Q: The target is a UspA domain-containing protein from Planctomycetaceae: MSGQPSSLTVVPIDFSDNTPAVLEQALLLASSPDDIRCIHVLSNQANMSPGTLWGDVDDEKRHKAVKKYFIDHYGEFNVSQNQLEVRIGSPGFVIADYAKEIKAHLIVISSHGRHGLPRLLLGSVTERVIREAHCDVYVLRTQK

The starting nanobody, numbered sequentially along its chain, is: EVQLVESGGGLVQAGGSLRLSCVASGITLSVELLAWYRQPPGNERDWVATIFYDLPYYADSVKGRFTVSRDNAKNTLYLQMNSLEPEDTATYYCWDGDDDIWGQGTLVTVSS

The predicted pose of the binder on its target:
């Protein structure tokens, strides 16, 4: 409890083309790679998909799959799966709540996610995070 | 415009192989949930295979013969179909579960 770093940096991960750039920027801004806290927010659609409930995919298996996917595809960033939090819900609110819960000092996020609309200044998740966050938000401009 | 376009269908003899491709444009394919379905002539659309992050799942009727995979760099979902049987004859559709988008389908005909 005493002496814990107060410089925790939250990095929302949506596995888009922007994810590597956001991770790189967060690593540059953080005092240590150990201060990075990644979060991925799962949709409920996997449980409610039209036409199928395939086997025994439960929340535990979903979380394990996400963590394995993260390590397999982003392991080069020296961020361990223990630094990846997985939650279910509305991404903007969940990200902001998580950052508050761990007393993060910074959230590093891209301006747009997977569904970036070029005409909009910010994606809907990023706009929500900015509105709800208790801490500073660093917004990385997305390419194209 | 957001589209999923299947290709690779055709006529093949029983025991043969085909690889189907589903290429997305206007959107990046879901990492969370992608699937293949098929509609046999005169029948309902049936689930074939799903990929959830990198975990594949298969209908019992295709298990061991079909393999689903994704190539993120090519924004493409694949279905490798081996040991094809006449019962595999159907129009095959890809589905992005995150956005609830379907392709137009590609016809596979397996002759005996």

A: All structures and binding effects here are computed predictions, not measurements.

Q: Is the nanobody's Y53F mutant better, worse or the same for binding?

A: Far better, by prediction. In CDR2, Phe53 keeps Tyr53's packing against target Phe15, Val66 and Tyr69. Its hydrogen bond to target His40 becomes a packing contact, and binder Glu32 bonds to that histidine instead. This largely hydrophobic patch seems to prefer a ring without a hydroxyl. The mutant becomes the parent sequence.

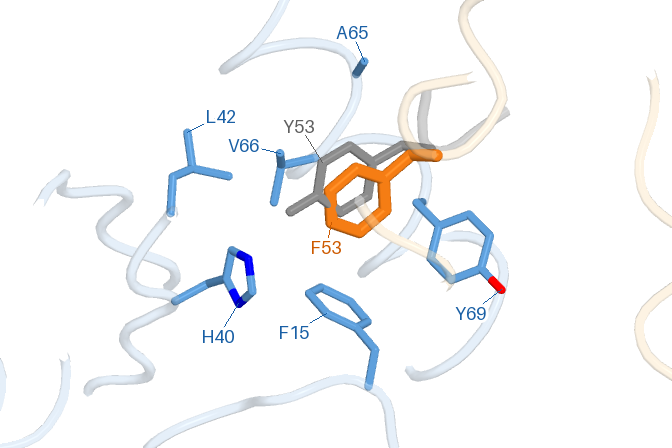
Y53F, with the old side chain gray, the new one orange, and target residues including Phe15, His40 and Tyr69 blue. Throughout, dashed lines are the polar contacts of just the one model drawn; some don't hold up in repeat predictions, and the text doesn't count them.

Q: If I introduce D54G+L55E+G97H, does binding go down?

A: Yes, predicted binding drops sharply, so the parent sequence stays. In CDR2, Gly54 loses Asp54's contact with target Tyr69, and Glu55 gives up leucine's packing against target Lys61 and Ala65. CDR3's His97 gains a hydrogen bond to target Ser43, apparently too little compensation. No single mutation can be blamed.

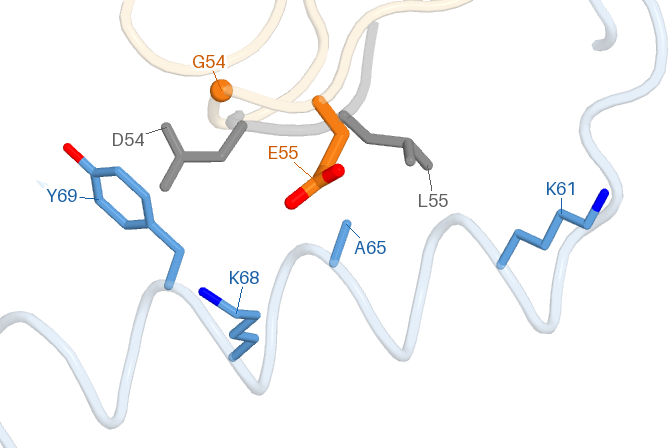
L55E and D54G near target Lys61, Ala65 and Tyr69.

Q: Would D100R help or hurt the interaction?

A: Neither, really, in the model, and it is not kept. This CDR3 residue stays peripheral, grazing target Gln45 before and Met48 after, which may be why reversing its charge matters little.

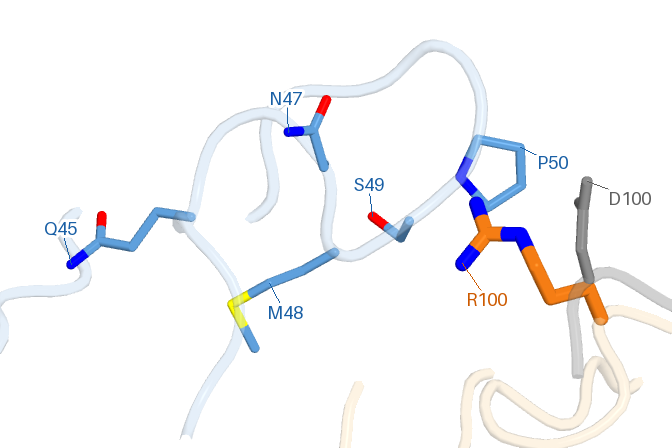
D100R near target Gln45, Asn47 and Met48.

Q: Would L33G+Y57F+D100R bind more weakly than the parent sequence, or more strongly?

A: Probably neither; predicted binding is roughly equal, so the parent sequence stands. CDR1's position 33 loses contact with target Ala46, CDR2's ring at 57 moves from target Asp56 to Val57 and Lys61, and Arg100 bonds to target Asn47's backbone. The nanobody shifts, bringing its Ala35, Tyr37 and Trp47 against target Trp54 but breaking its Asp99 salt bridge to target Arg114. Gains and losses may cancel.

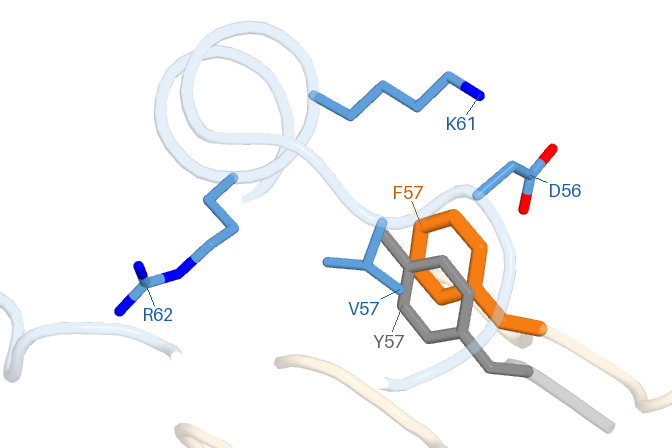
Y57F near target Asp56, Val57 and Lys61.

Q: Is the interaction likely to be reinforced by D99Y?

A: No, it is predicted to stay as is, and the mutation is dropped. In CDR3, Tyr99 trades the salt bridge with target Arg114 for a hydrogen bond to its backbone, still resting against target His115. Binder Asp98 picks up a hydrogen bond to His115, perhaps compensating.

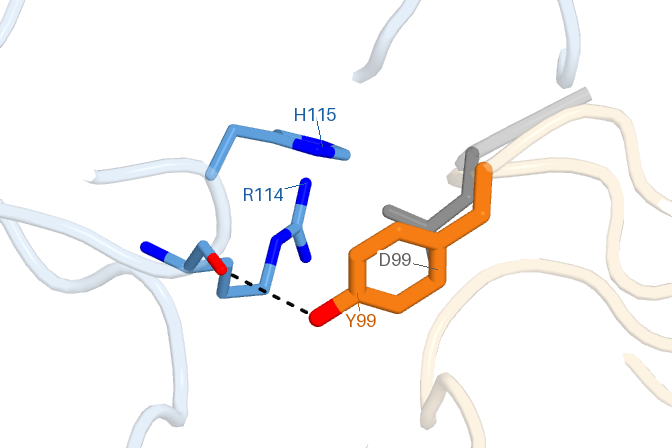
D99Y beside target Arg114 and His115.

Q: Is V31L+E32V+F52W better, worse or the same?

A: Far worse, as computed, and it is discarded. In the parent sequence, CDR1's Val31 touches target Tyr69, Glu32 hydrogen-bonds to target His40 and Ser43, and CDR2's Phe52 lies against target Leu42, Arg62, Ala65 and Val66. Valine cannot make Glu32's side-chain bonds, but the mutant cannot be placed reliably, so the cause is uncertain.

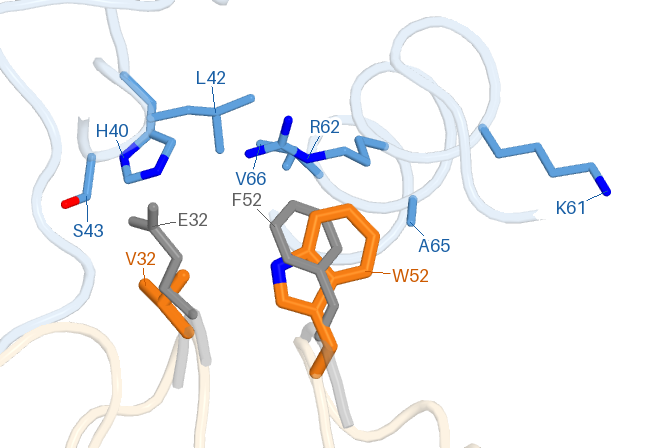
F52W and E32V with target His40, Leu42, Ser43 and Arg62.

Q: So if I introduce F52W+L55Y+D100R, does binding go down?

A: No, predicted binding goes up, making this the parent sequence. In a shifted pose, the larger Trp52 keeps target Arg62 and Ala65 and reaches Leu53, Val57 and Lys61. Tyr55 only brushes target Lys68, while Arg100 hydrogen-bonds to target Gln45. D100R alone was neutral, so the gain probably needs the CDR2 changes or the combination.

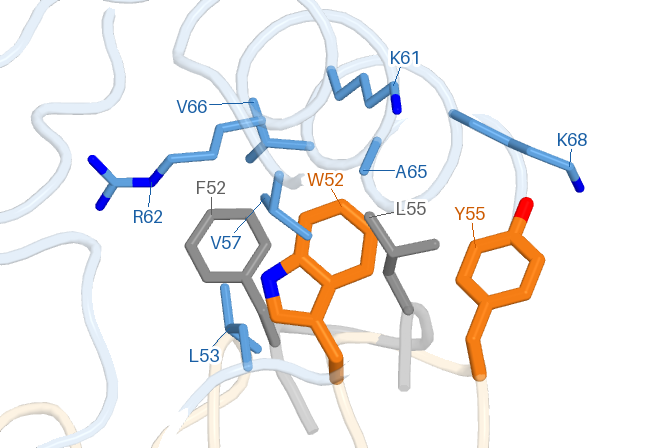
F52W and L55Y near target Leu53, Val57, Lys61 and Lys68.

Q: Would W52I help or hurt?

A: Hurt, the model says, so Trp52 stays. Of the broad surface under the indole, the smaller isoleucine retains only target Val57. The nanobody also moves, and its Asp96 and Asp99 lose salt bridges to target Arg114. Both losses plausibly contribute.

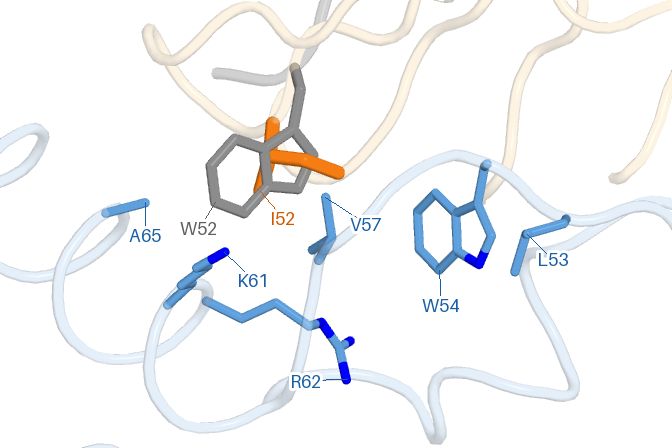
W52I near target Leu53, Val57 and Arg62.

Q: Would D99Y make this parent sequence bind more weakly or more strongly?

A: More weakly, by prediction, so Asp99 stays. Its salt bridge to target Arg114 and hydrogen bond to His115 give way to glancing contacts, and binder Asp96 loses its bridge too. Unlike in the earlier pose, tyrosine finds no substitute bond, which may explain the different outcome.

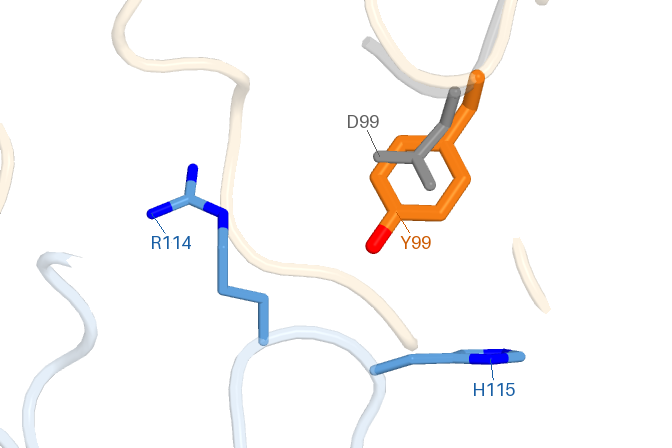
D99Y with target Arg114 and His115.

Q: Is G26E+E32L+T50Y likely to reinforce the interaction?

A: No, it is expected to undermine it badly, and is not kept. Beforehand, CDR1's Gly26 skims the target's Arg114 loop, Glu32 pairs with target Arg62, and CDR2's Thr50 has no stable contact. No dependable pose emerges to explain the result. A hydrophobic replacement for Glu32 is again a suspect, though never isolated.

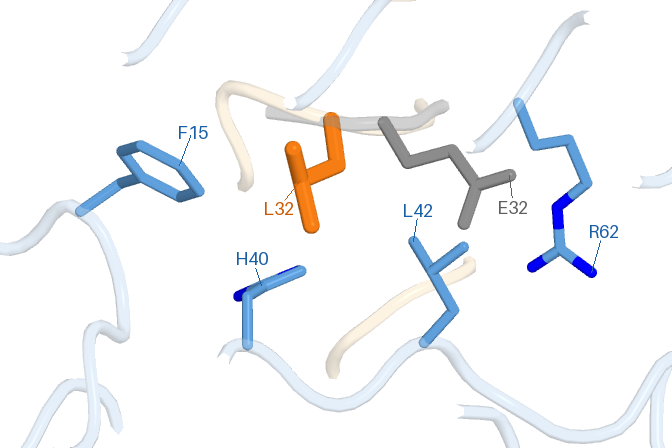
E32L with target His40, Leu42 and Arg62.

Q: Is L33G+W52I+Y55E better, worse or the same as the parent sequence?

A: Better, in the prediction, and it becomes the parent sequence. Gly33 gives up leucine's packing against target Met48, Ile52 contacts target Trp54 and Val57, and Glu55 settles against target Ala65. The pose shifts, with binder Ala35 packing against target Trp54 and framework Tyr37 hydrogen-bonding to it.

Those contacts also appear in the earlier L33G combination, suggesting that removing leucine makes room for the target's indole. Yet that mutant was neutral and W52I alone hurt, so the benefit seems to depend on the combination.

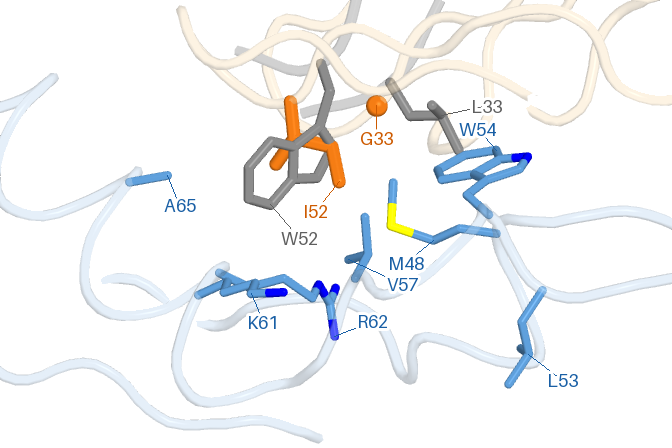
W52I and L33G near target Met48, Trp54 and Val57.

Q: If I introduce E32D+G33N+G97S, does binding go down?

A: Yes, modelled binding drops, and the parent sequence stays. The shorter Asp32 loses Glu32's packing against target His40 and Leu42. Asn33 gains contact with target Met48 and Trp54, and Ser97 with Met48, without a net benefit. Lost reach at 32 or lost glycine flexibility could be responsible.

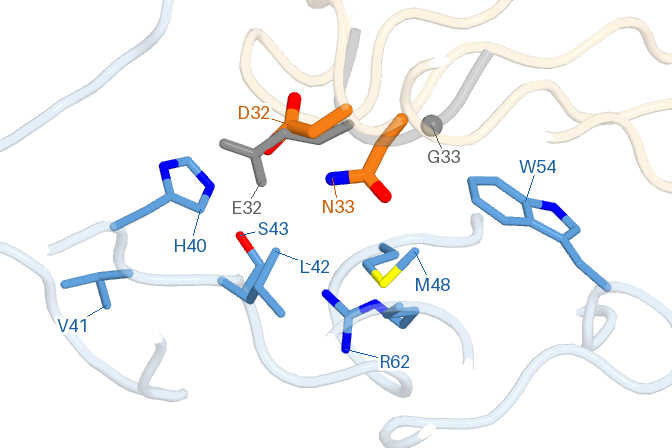
E32D and G33N near target His40, Leu42, Met48 and Trp54.

Q: Would S30Y+I52E+E55D help or hurt?

A: Hurt greatly, by prediction, so it is dropped. CDR1's Tyr30 gains hydrogen bonds to target Asp14 and Arg114, Glu52 trades target Val57 for a salt bridge with Arg62, and Asp55 still touches target Ala65. These contacts hardly explain the fall. Possible causes are placing a charge against target Trp54, or the loss of hydrogen bonds from binder Asp54 and Asn72 to target His73 and Tyr69.

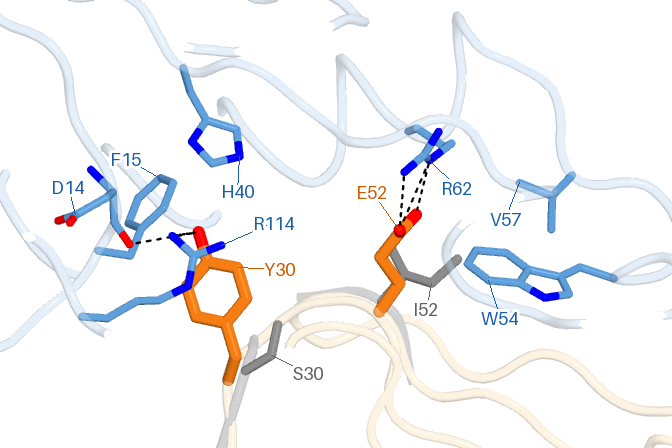
I52E and S30Y near target Asp14, Trp54, Arg62 and Arg114.

Q: Would W95I bind more weakly or more strongly?

A: More weakly, the model suggests, so Trp95 stays. This CDR3 tryptophan lies against target Pro50 and Trp54 and hydrogen-bonds to Met48's backbone. Isoleucine scarcely reaches that loop, and binder Tyr37 loses its bond to Trp54. The indole's size and its NH probably both matter.

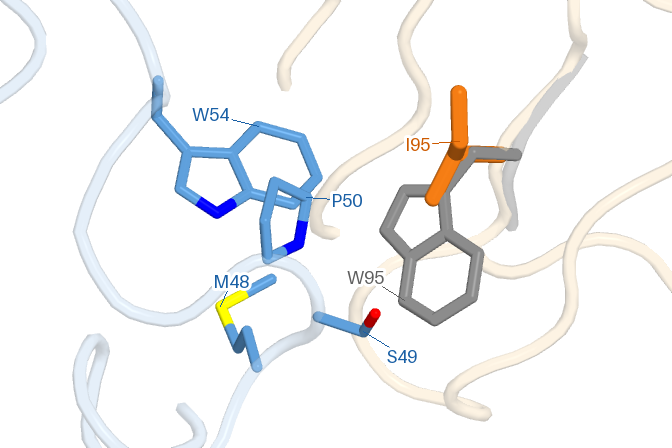
W95I near target Met48, Pro50 and Trp54.

Q: Is the interaction likely to be reinforced by D98N?

A: No, predicted binding is about the same, and Asp98 stays. In CDR3, Asn98 replaces a salt bridge to target Arg114 with packing against it. That charge seems dispensable, perhaps because binder Asp99 still pairs with the arginine.

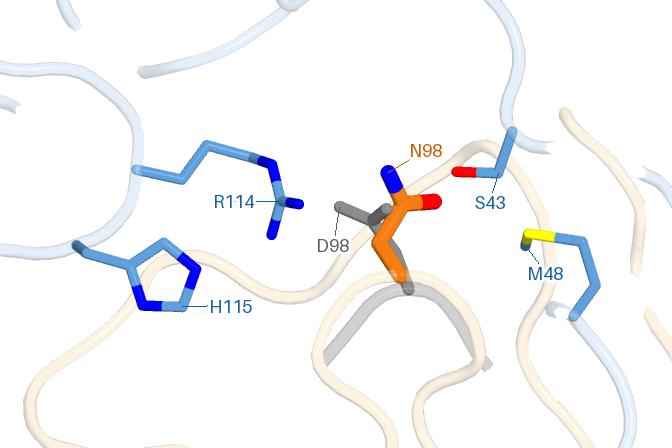
D98N near target Arg114 and His115.

Q: Which design comes out best overall?

A: The one carrying L33G+F52I+Y53F+L55E+D100R, predicted to bind far better than the start, with a confidently modelled interface: EVQLVESGGGLVQAGGSLRLSCVASGITLSVEGLAWYRQPPGNERDWVATIIFDEPYYADSVKGRFTVSRDNAKNTLYLQMNSLEPEDTATYYCWDGDDRIWGQGTLVTVSS

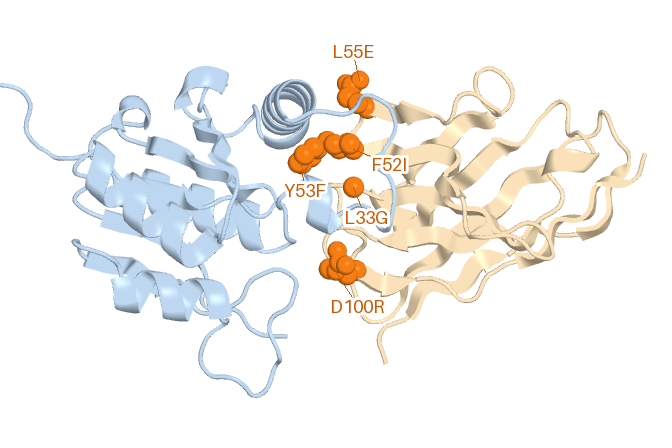
The final complex, target pale blue and binder pale orange, with side chains that differ from the start as orange spheres.

Q: What does this target want from a binder?

A: The predictions favor phenylalanine at binder position 53, against target Phe15, Leu42, Val66 and Tyr69. Around target Trp54, they favor an aromatic cradle of binder Tyr37, Trp47 and Trp95, with glycine at 33 accompanying hydrophobic Ile52. They also favor keeping binder Glu32 by target His40, acidic Asp99 by target Arg114, and the hydrogen bonds from binder Asp54 and Asn72 to the target helix.

They argue against shrinking binder Trp95, or shrinking Trp52 on its own. Less certainly, since these mutations come only in combinations, they discourage shortening Glu32 or making it hydrophobic, putting an acid at 52, and removing Asp54's side chain.